The target is the bacterial ribosomal silencing factor RsfS.

Target sequence: MKKDEFNLILEDLHKRRIPGEIKKTVQILLDKKAEKITVLKLKGLSEMTDYLVICSGNSARQNKALADAVKDNLKKELQLQPLGCEGEKLSEWILVDYVDFIINIFSADWRKKFSLEKLWMDAKRYDFSPDF

Starting binder sequence: MKEVIERIEELKELAKKNGFESITKMLQMLGEAAEIVQNSDEYSEKDKEDMKEFLEGVAKMIGKKLEKQIKKKKENQ

Structure prediction before any mutation:
């Protein structure tokens, strides 16, 4: 990602009307070079959570590293710990439950097969990654 | 994996019976994931066990959220 594209994405992120904890999560994912970062607003559509944060790494190893980075940074900076975390052993789909939002880190194959974007196509959607 | 699929189906029926459509949709997708893993030749036995553990954990998480929502609904009646 070119530096200019990264800064434009950060500027767009900071302008959006989404909760600060979610903005921080997206920032961490951007810094760690997660791909296809999508936020879905489920407030008013689901009793499960208010927001989904969806992203992908290039490998199972990167998926695990993304989950660790989010958990470590949210704990350090916001004193926020997840209610639960599932899927780290295989890292094809890692789910981190922060109650008001849930982070989903998918491999490319699993993201295509189990597209939360398609399941929630009526939700307001924000994308924070290059268009290419 | 048969036990996980049965548990997901039980939770799905409970969600449907109580009118929680969004939770029902999530459980349907989770069940489809479980069947794909069960029937796959791509995964080692260790990978299948790791995925079973994941699916059990997510089902428990959804189950707790569902129970909370059912209790909340009854208290408001």
């Amino acid at each position: 990602m070119k530096k200019d594209e990264f800064n434009l994405i950060l500027e767009d992120l900071h302008k959006r009307r989404i909760p600060g904890e979610i903005k921080k999560t997206v920032q961490i994912l951007l810094d760690k070079k997660a791909e296809k970062i999508t936020v879905l607003k489920l407030k008013g559509l689901s009793e499960m959570t208010d927001y989904l944060v969806i992203c992908s790494g290039n490998s199972a190893r990167q998926n695990k590293a993304l989950a660790d980075a989010v958990k470590d940074n949210l704990k350090k900076e916001l004193q926020l710990q997840p209610l639960g975390c599932e899927g780290e052993k295989l890292s094809e789909w890692i789910l981190v439950d922060y109650v008001d939002f849930i982070i989903n880190i998918f491999s490319a194959d699993w993201r295509k097969k189990f597209s939360l974007e398609k399941l929630w196509m009526d939700a307001k959607r924000y994308d924070f990654s290059p268009d290419f | 994996m048969k036990e996980v699929i049965e548990r997901i189906e039980e939770l799905k029926e409970l969600a449907k019976k109580n009118g929680f459509e969004s939770i029902t949709k999530m459980l349907q997708m989770l069940g489809e994931a479980a069947e794909i893993v069960q029937n796959s030749d791509e995964y080692s036995e260790k990978d299948k066990e790791d995925m079973k553990e994941f699916l059990e954990g997510v089902a428990k998480m959804i189950g707790k959220k569902l129970e909370k929502q059912i209790k909340k609904k009854k208290e408001n009646q």

All structures and effects described here come from comparing computed predictions, and none is measured.

With E53Y present, the binder's hold on the target is predicted to loosen. Glu53, in the binder's third helix, forms a salt bridge with target Lys89. The uncharged tyrosine finds no lasting partner, and a new contact between binder Met26 and target Met48 apparently does not compensate.

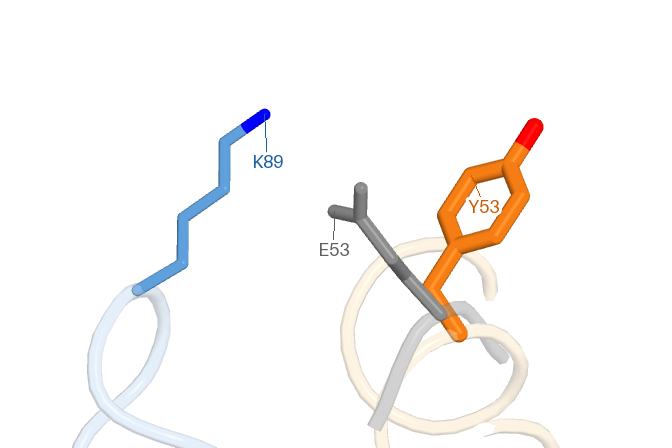
E53Y beside target Lys89, with the old side chain in gray, the new one in orange and target residues in blue. In every panel, a dashed line is a polar contact in that particular model; only those that persist from model to model count as bonds in the text.

For the E53I mutant, predicted affinity declines. Isoleucine also gives up the bridge to target Lys89 and makes no stable contact in its place. Since aromatic and aliphatic replacements both lose ground, the negative charge is probably what matters.

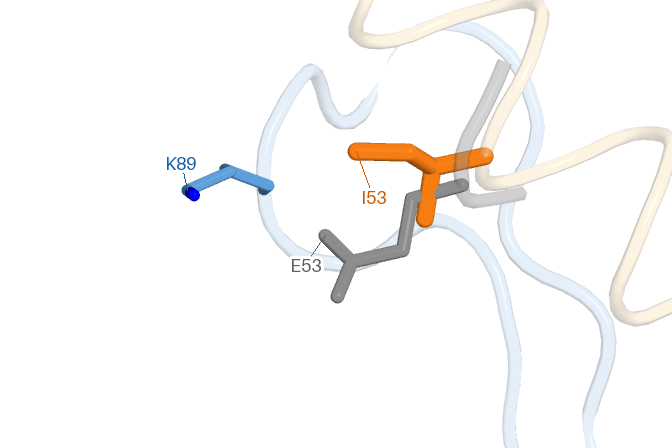
E53I with target Lys89.

Between V58N and the best design so far, still the starting sequence, predicted binding strongly favors the latter. Val58, in the binder's third helix, rests against target Glu86 and Leu95, which asparagine only grazes. A polar amide likely suits this partly hydrophobic site poorly, despite small contact gains elsewhere.

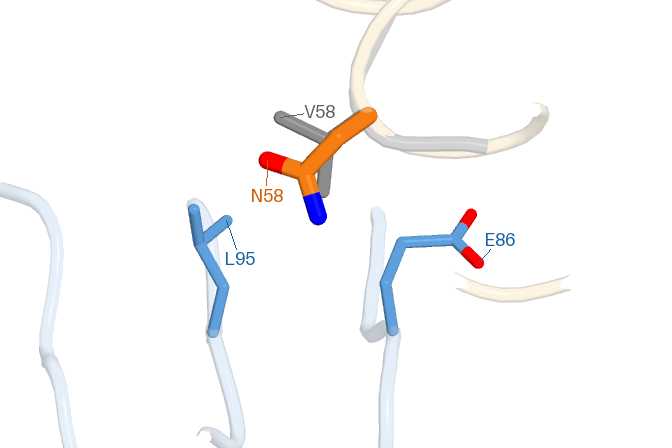
V58N with target Glu86 and Leu95.

Provided S22L is present, the modelled grip weakens. Ser22, in the binder's second helix, hydrogen-bonds to target Ser46 and Glu47 and touches Trp120. Leucine keeps Trp120 and reaches Leu45, but it has no hydroxyl, and the lost hydrogen bonds probably outweigh the added nonpolar contact.

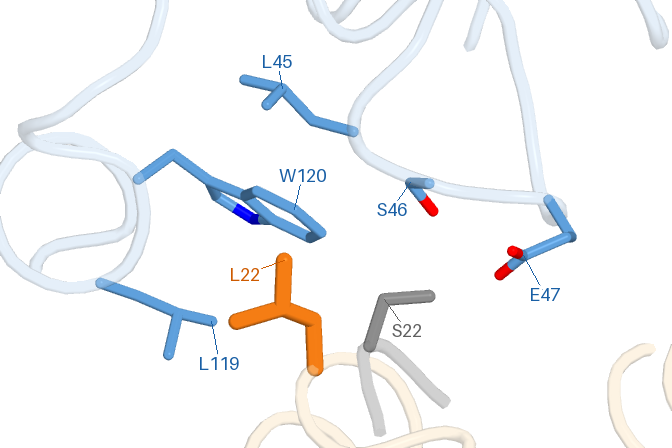
S22L with target Leu45, Ser46, Glu47, Leu119 and Trp120.

For the M61I mutant, computed affinity holds steady, and the substitution is not kept. Met61, in the binder's third helix, lies against target Leu95 and Asp97, whereas the shorter isoleucine only brushes these, Gly84 and Glu86. Close packing here seems to contribute little.

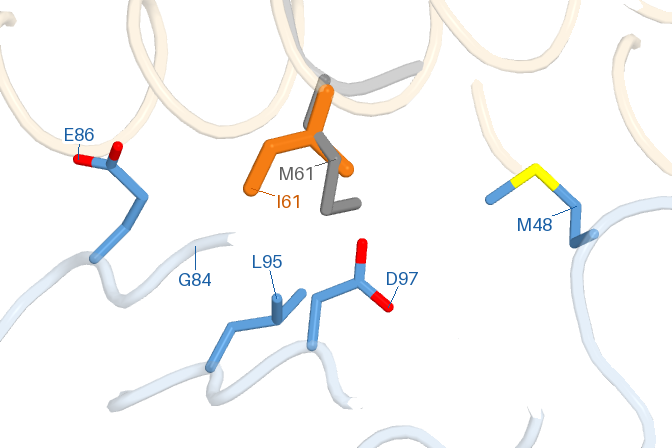
M61I with target Met48, Gly84, Glu86, Leu95 and Asp97.

Set against I36G, the best design so far has the advantage in predicted binding. Ile36, in the binder's second helix, contacts the ring of target Phe114. Glycine removes that contact and tends to destabilize helices, and either effect could account for the decline.

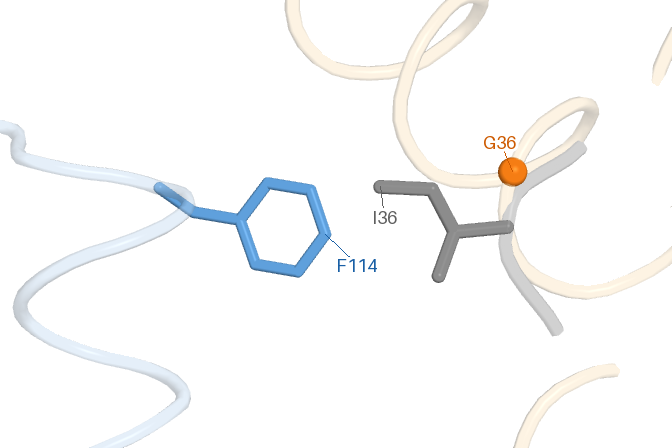
I36G with target Phe114.

With Y43W in place, the binder's hold is expected to stay about the same, so tyrosine remains. Tyr43, in the binder loop between the second and third helices, hydrogen-bonds to target Trp110. Tryptophan instead leans on Trp110 and Leu90, in what appears to be an even exchange of polar for nonpolar contact.

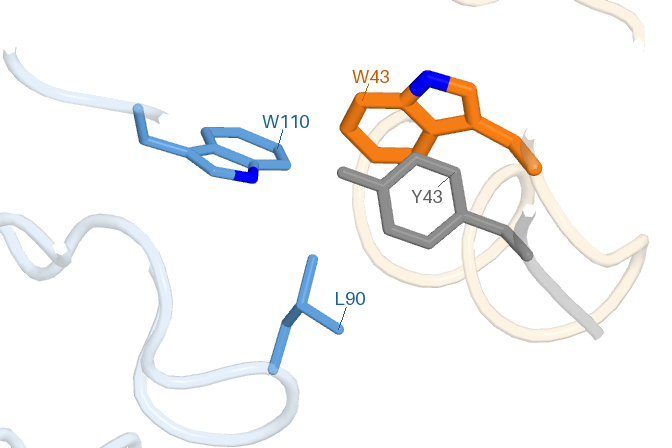
Y43W with target Leu90 and Trp110.

For the L30Y mutant, predicted affinity improves, making it the best design so far. Leu30, in the binder's second helix, has no consistent target contact, but the longer tyrosine reaches target Trp93. This aromatic pairing plausibly supplies the gain. Nearby contacts also shift: binder Met26 trades target Leu116 for Trp120, while binder Met29 and Val58 lose target Leu119 and Leu95, respectively.

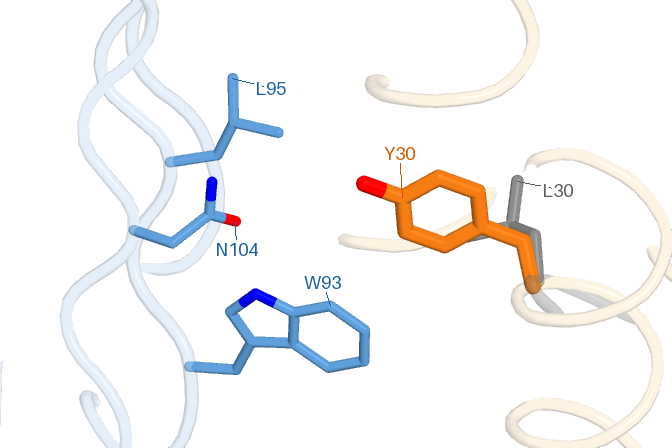
L30Y with target Trp93, Leu95 and Asn104.

In a comparison of K65N with the best design so far, the mutant falls far behind in predicted binding. Lys65, in the binder's third helix, touches target Met48 and forms a salt bridge with Asp97. The short, neutral asparagine retains only Met48, which points to the charge pair as the main loss, although contacts with target Trp110 and Leu90 also lapse elsewhere.

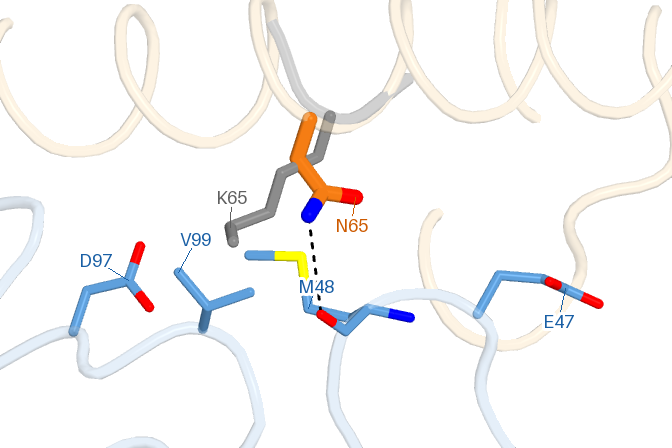
K65N with target Glu47, Met48, Asp97 and Val99.

Provided M29P is present, the modelled hold tightens, and the substitution joins L30Y in the best design so far. Met29, in the binder's second helix, contacts target Trp93, Phe114 and Leu116, while proline contacts Phe114 and Leu119. The contacts do not explain the gain, particularly as proline usually strains a helix.

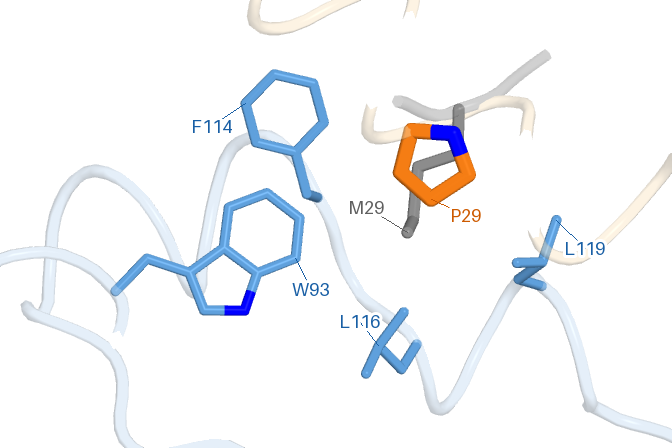
M29P with target Trp93, Phe114, Leu116 and Leu119.

For the F54L mutant, computed affinity drops. Phe54, in the binder's third helix, covers target Glu86, Gly87 and Trp93. Leucine meets the same residues, but presumably fills the site less well than a broad, flat ring. Among several accompanying shifts, binder Glu32 and Ile36 lose touch with target Phe114.

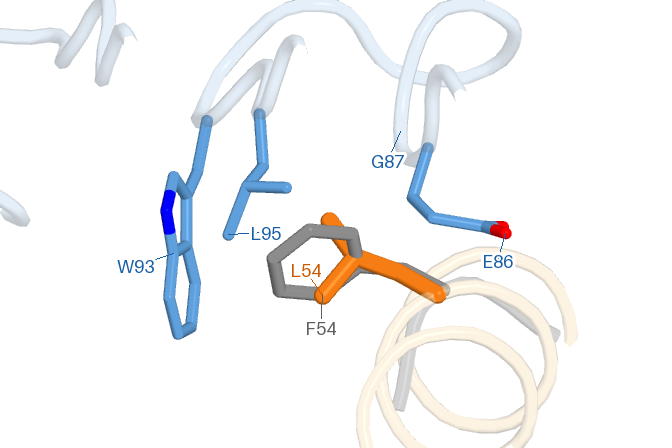
F54L with target Glu86, Gly87, Trp93 and Leu95.

Between A33E and the best design so far, the predicted advantage lies with the latter by a wide margin. Ala33, in the binder's second helix, sits against target Trp110 and Phe114. Glutamate keeps Phe114 and gains a salt bridge to target Lys113, but loses Trp110, and binder Glu32, Ile36 and Val37 each lose a contact with one of those rings. A larger, charged side chain probably crowds this hydrophobic patch.

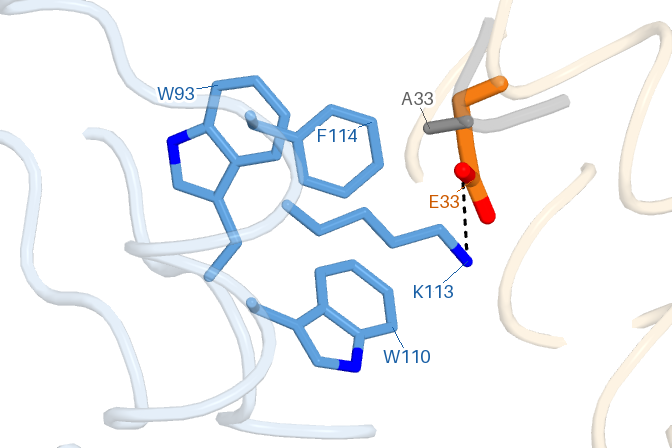
A33E with target Trp93, Trp110, Lys113 and Phe114.

With E32L present, the expected hold is essentially unchanged, and glutamate stays. At this position in the binder's second helix, both side chains touch target Phe114. The contact seems to need only a short run of carbon atoms, which either can provide.

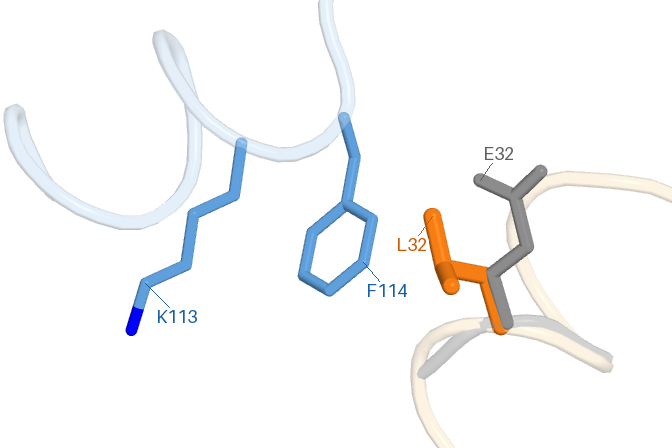
E32L with target Lys113 and Phe114.

For the P29F mutant, predicted affinity rises, and it becomes the best design so far. Phenylalanine keeps proline's contacts with target Phe114 and Leu119 and adds Trp93, Ser115 and Leu116. The large ring likely fills this mostly hydrophobic surface more completely, while also restoring a backbone amide hydrogen to the binder's helix.

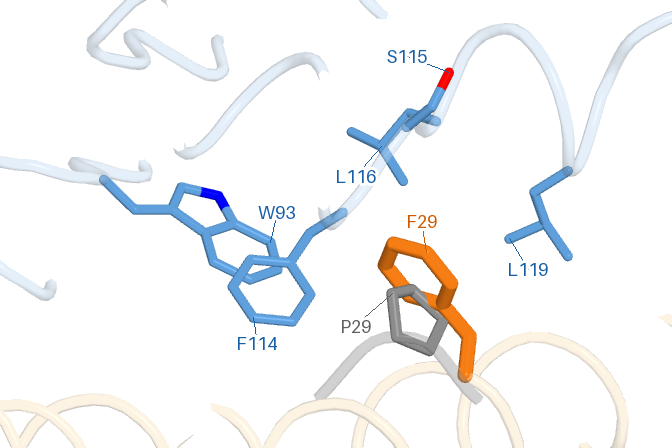
P29F with target Trp93, Phe114, Ser115, Leu116 and Leu119.

M26W and the best design so far tie in predicted binding, so methionine is retained. Met26, in the binder's second helix, contacts target Leu119 and Trp120. Tryptophan adds Met48, Leu52, Leu116 and a hydrogen bond to Ser46. However, binder Ser22 loses its own bond to Ser46 and binder Phe29 loses target Ser115, which may cancel the benefit.

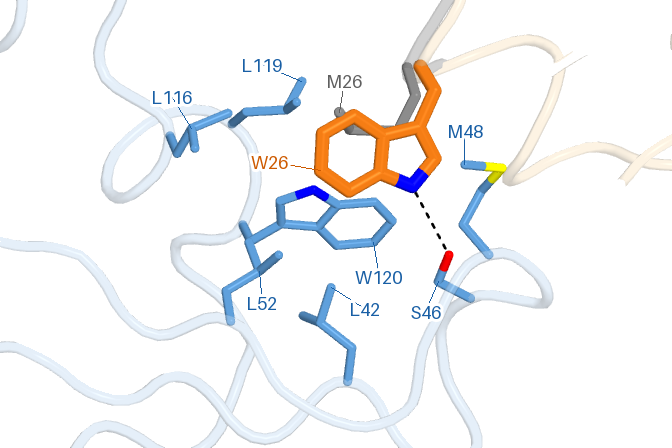
M26W with target Leu42, Ser46, Met48, Leu52, Leu116, Leu119 and Trp120.

Provided F54V is present, the binder's hold is predicted to loosen sharply. Binder Phe54 now spans target Glu86, Gly87, Leu90, Trp93 and Leu95, whereas valine reaches only Trp93 and Trp110. Binder Phe29 also loses target Trp93 and Leu116. Together with the milder decline for leucine, this suggests that the site needs bulk, although valine's poorer fit in helices may contribute.

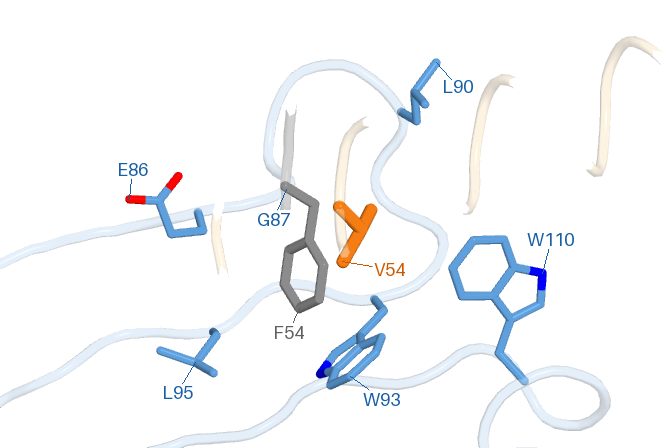
F54V with target Glu86, Gly87, Leu90, Trp93, Leu95 and Trp110.

The best design overall carries L30Y and M29F, the latter reached by way of proline. It has a confidently modelled interface and is predicted to bind far better than the starting design.

Final binder sequence: MKEVIERIEELKELAKKNGFESITKMLQFYGEAAEIVQNSDEYSEKDKEDMKEFLEGVAKMIGKKLEKQIKKKKENQ

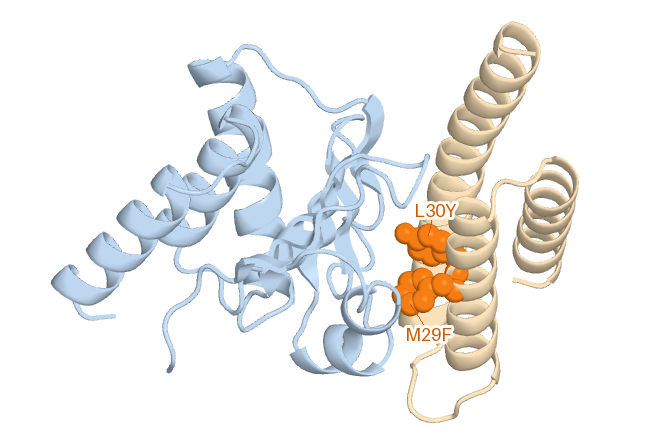
The final complex, with the target in pale blue, the binder in pale orange and side chains that differ from the start as orange spheres.

The predictions favor an aromatic core around target Trp93, formed by binder Phe29, Tyr30 and Phe54, with Phe29 extending to target Phe114, Leu116 and Leu119. Beside this core, they prefer a small alanine at binder position 33 and isoleucine at 36, both against target Phe114, and a nonpolar valine at 58 near target Glu86. Around the edges, they favor three polar anchors: binder Ser22 for target Ser46 and Glu47, binder Glu53 for target Lys89, and binder Lys65 for target Asp97.

Binder positions 26, 32, 43 and 61 each tolerate the one alternative tried, without predicted benefit. The changes to avoid, according to the predictions, are shrinking the side chain at binder position 54 or 36, placing a bulky charge at 33 or a polar amide at 58, and giving up a polar anchor.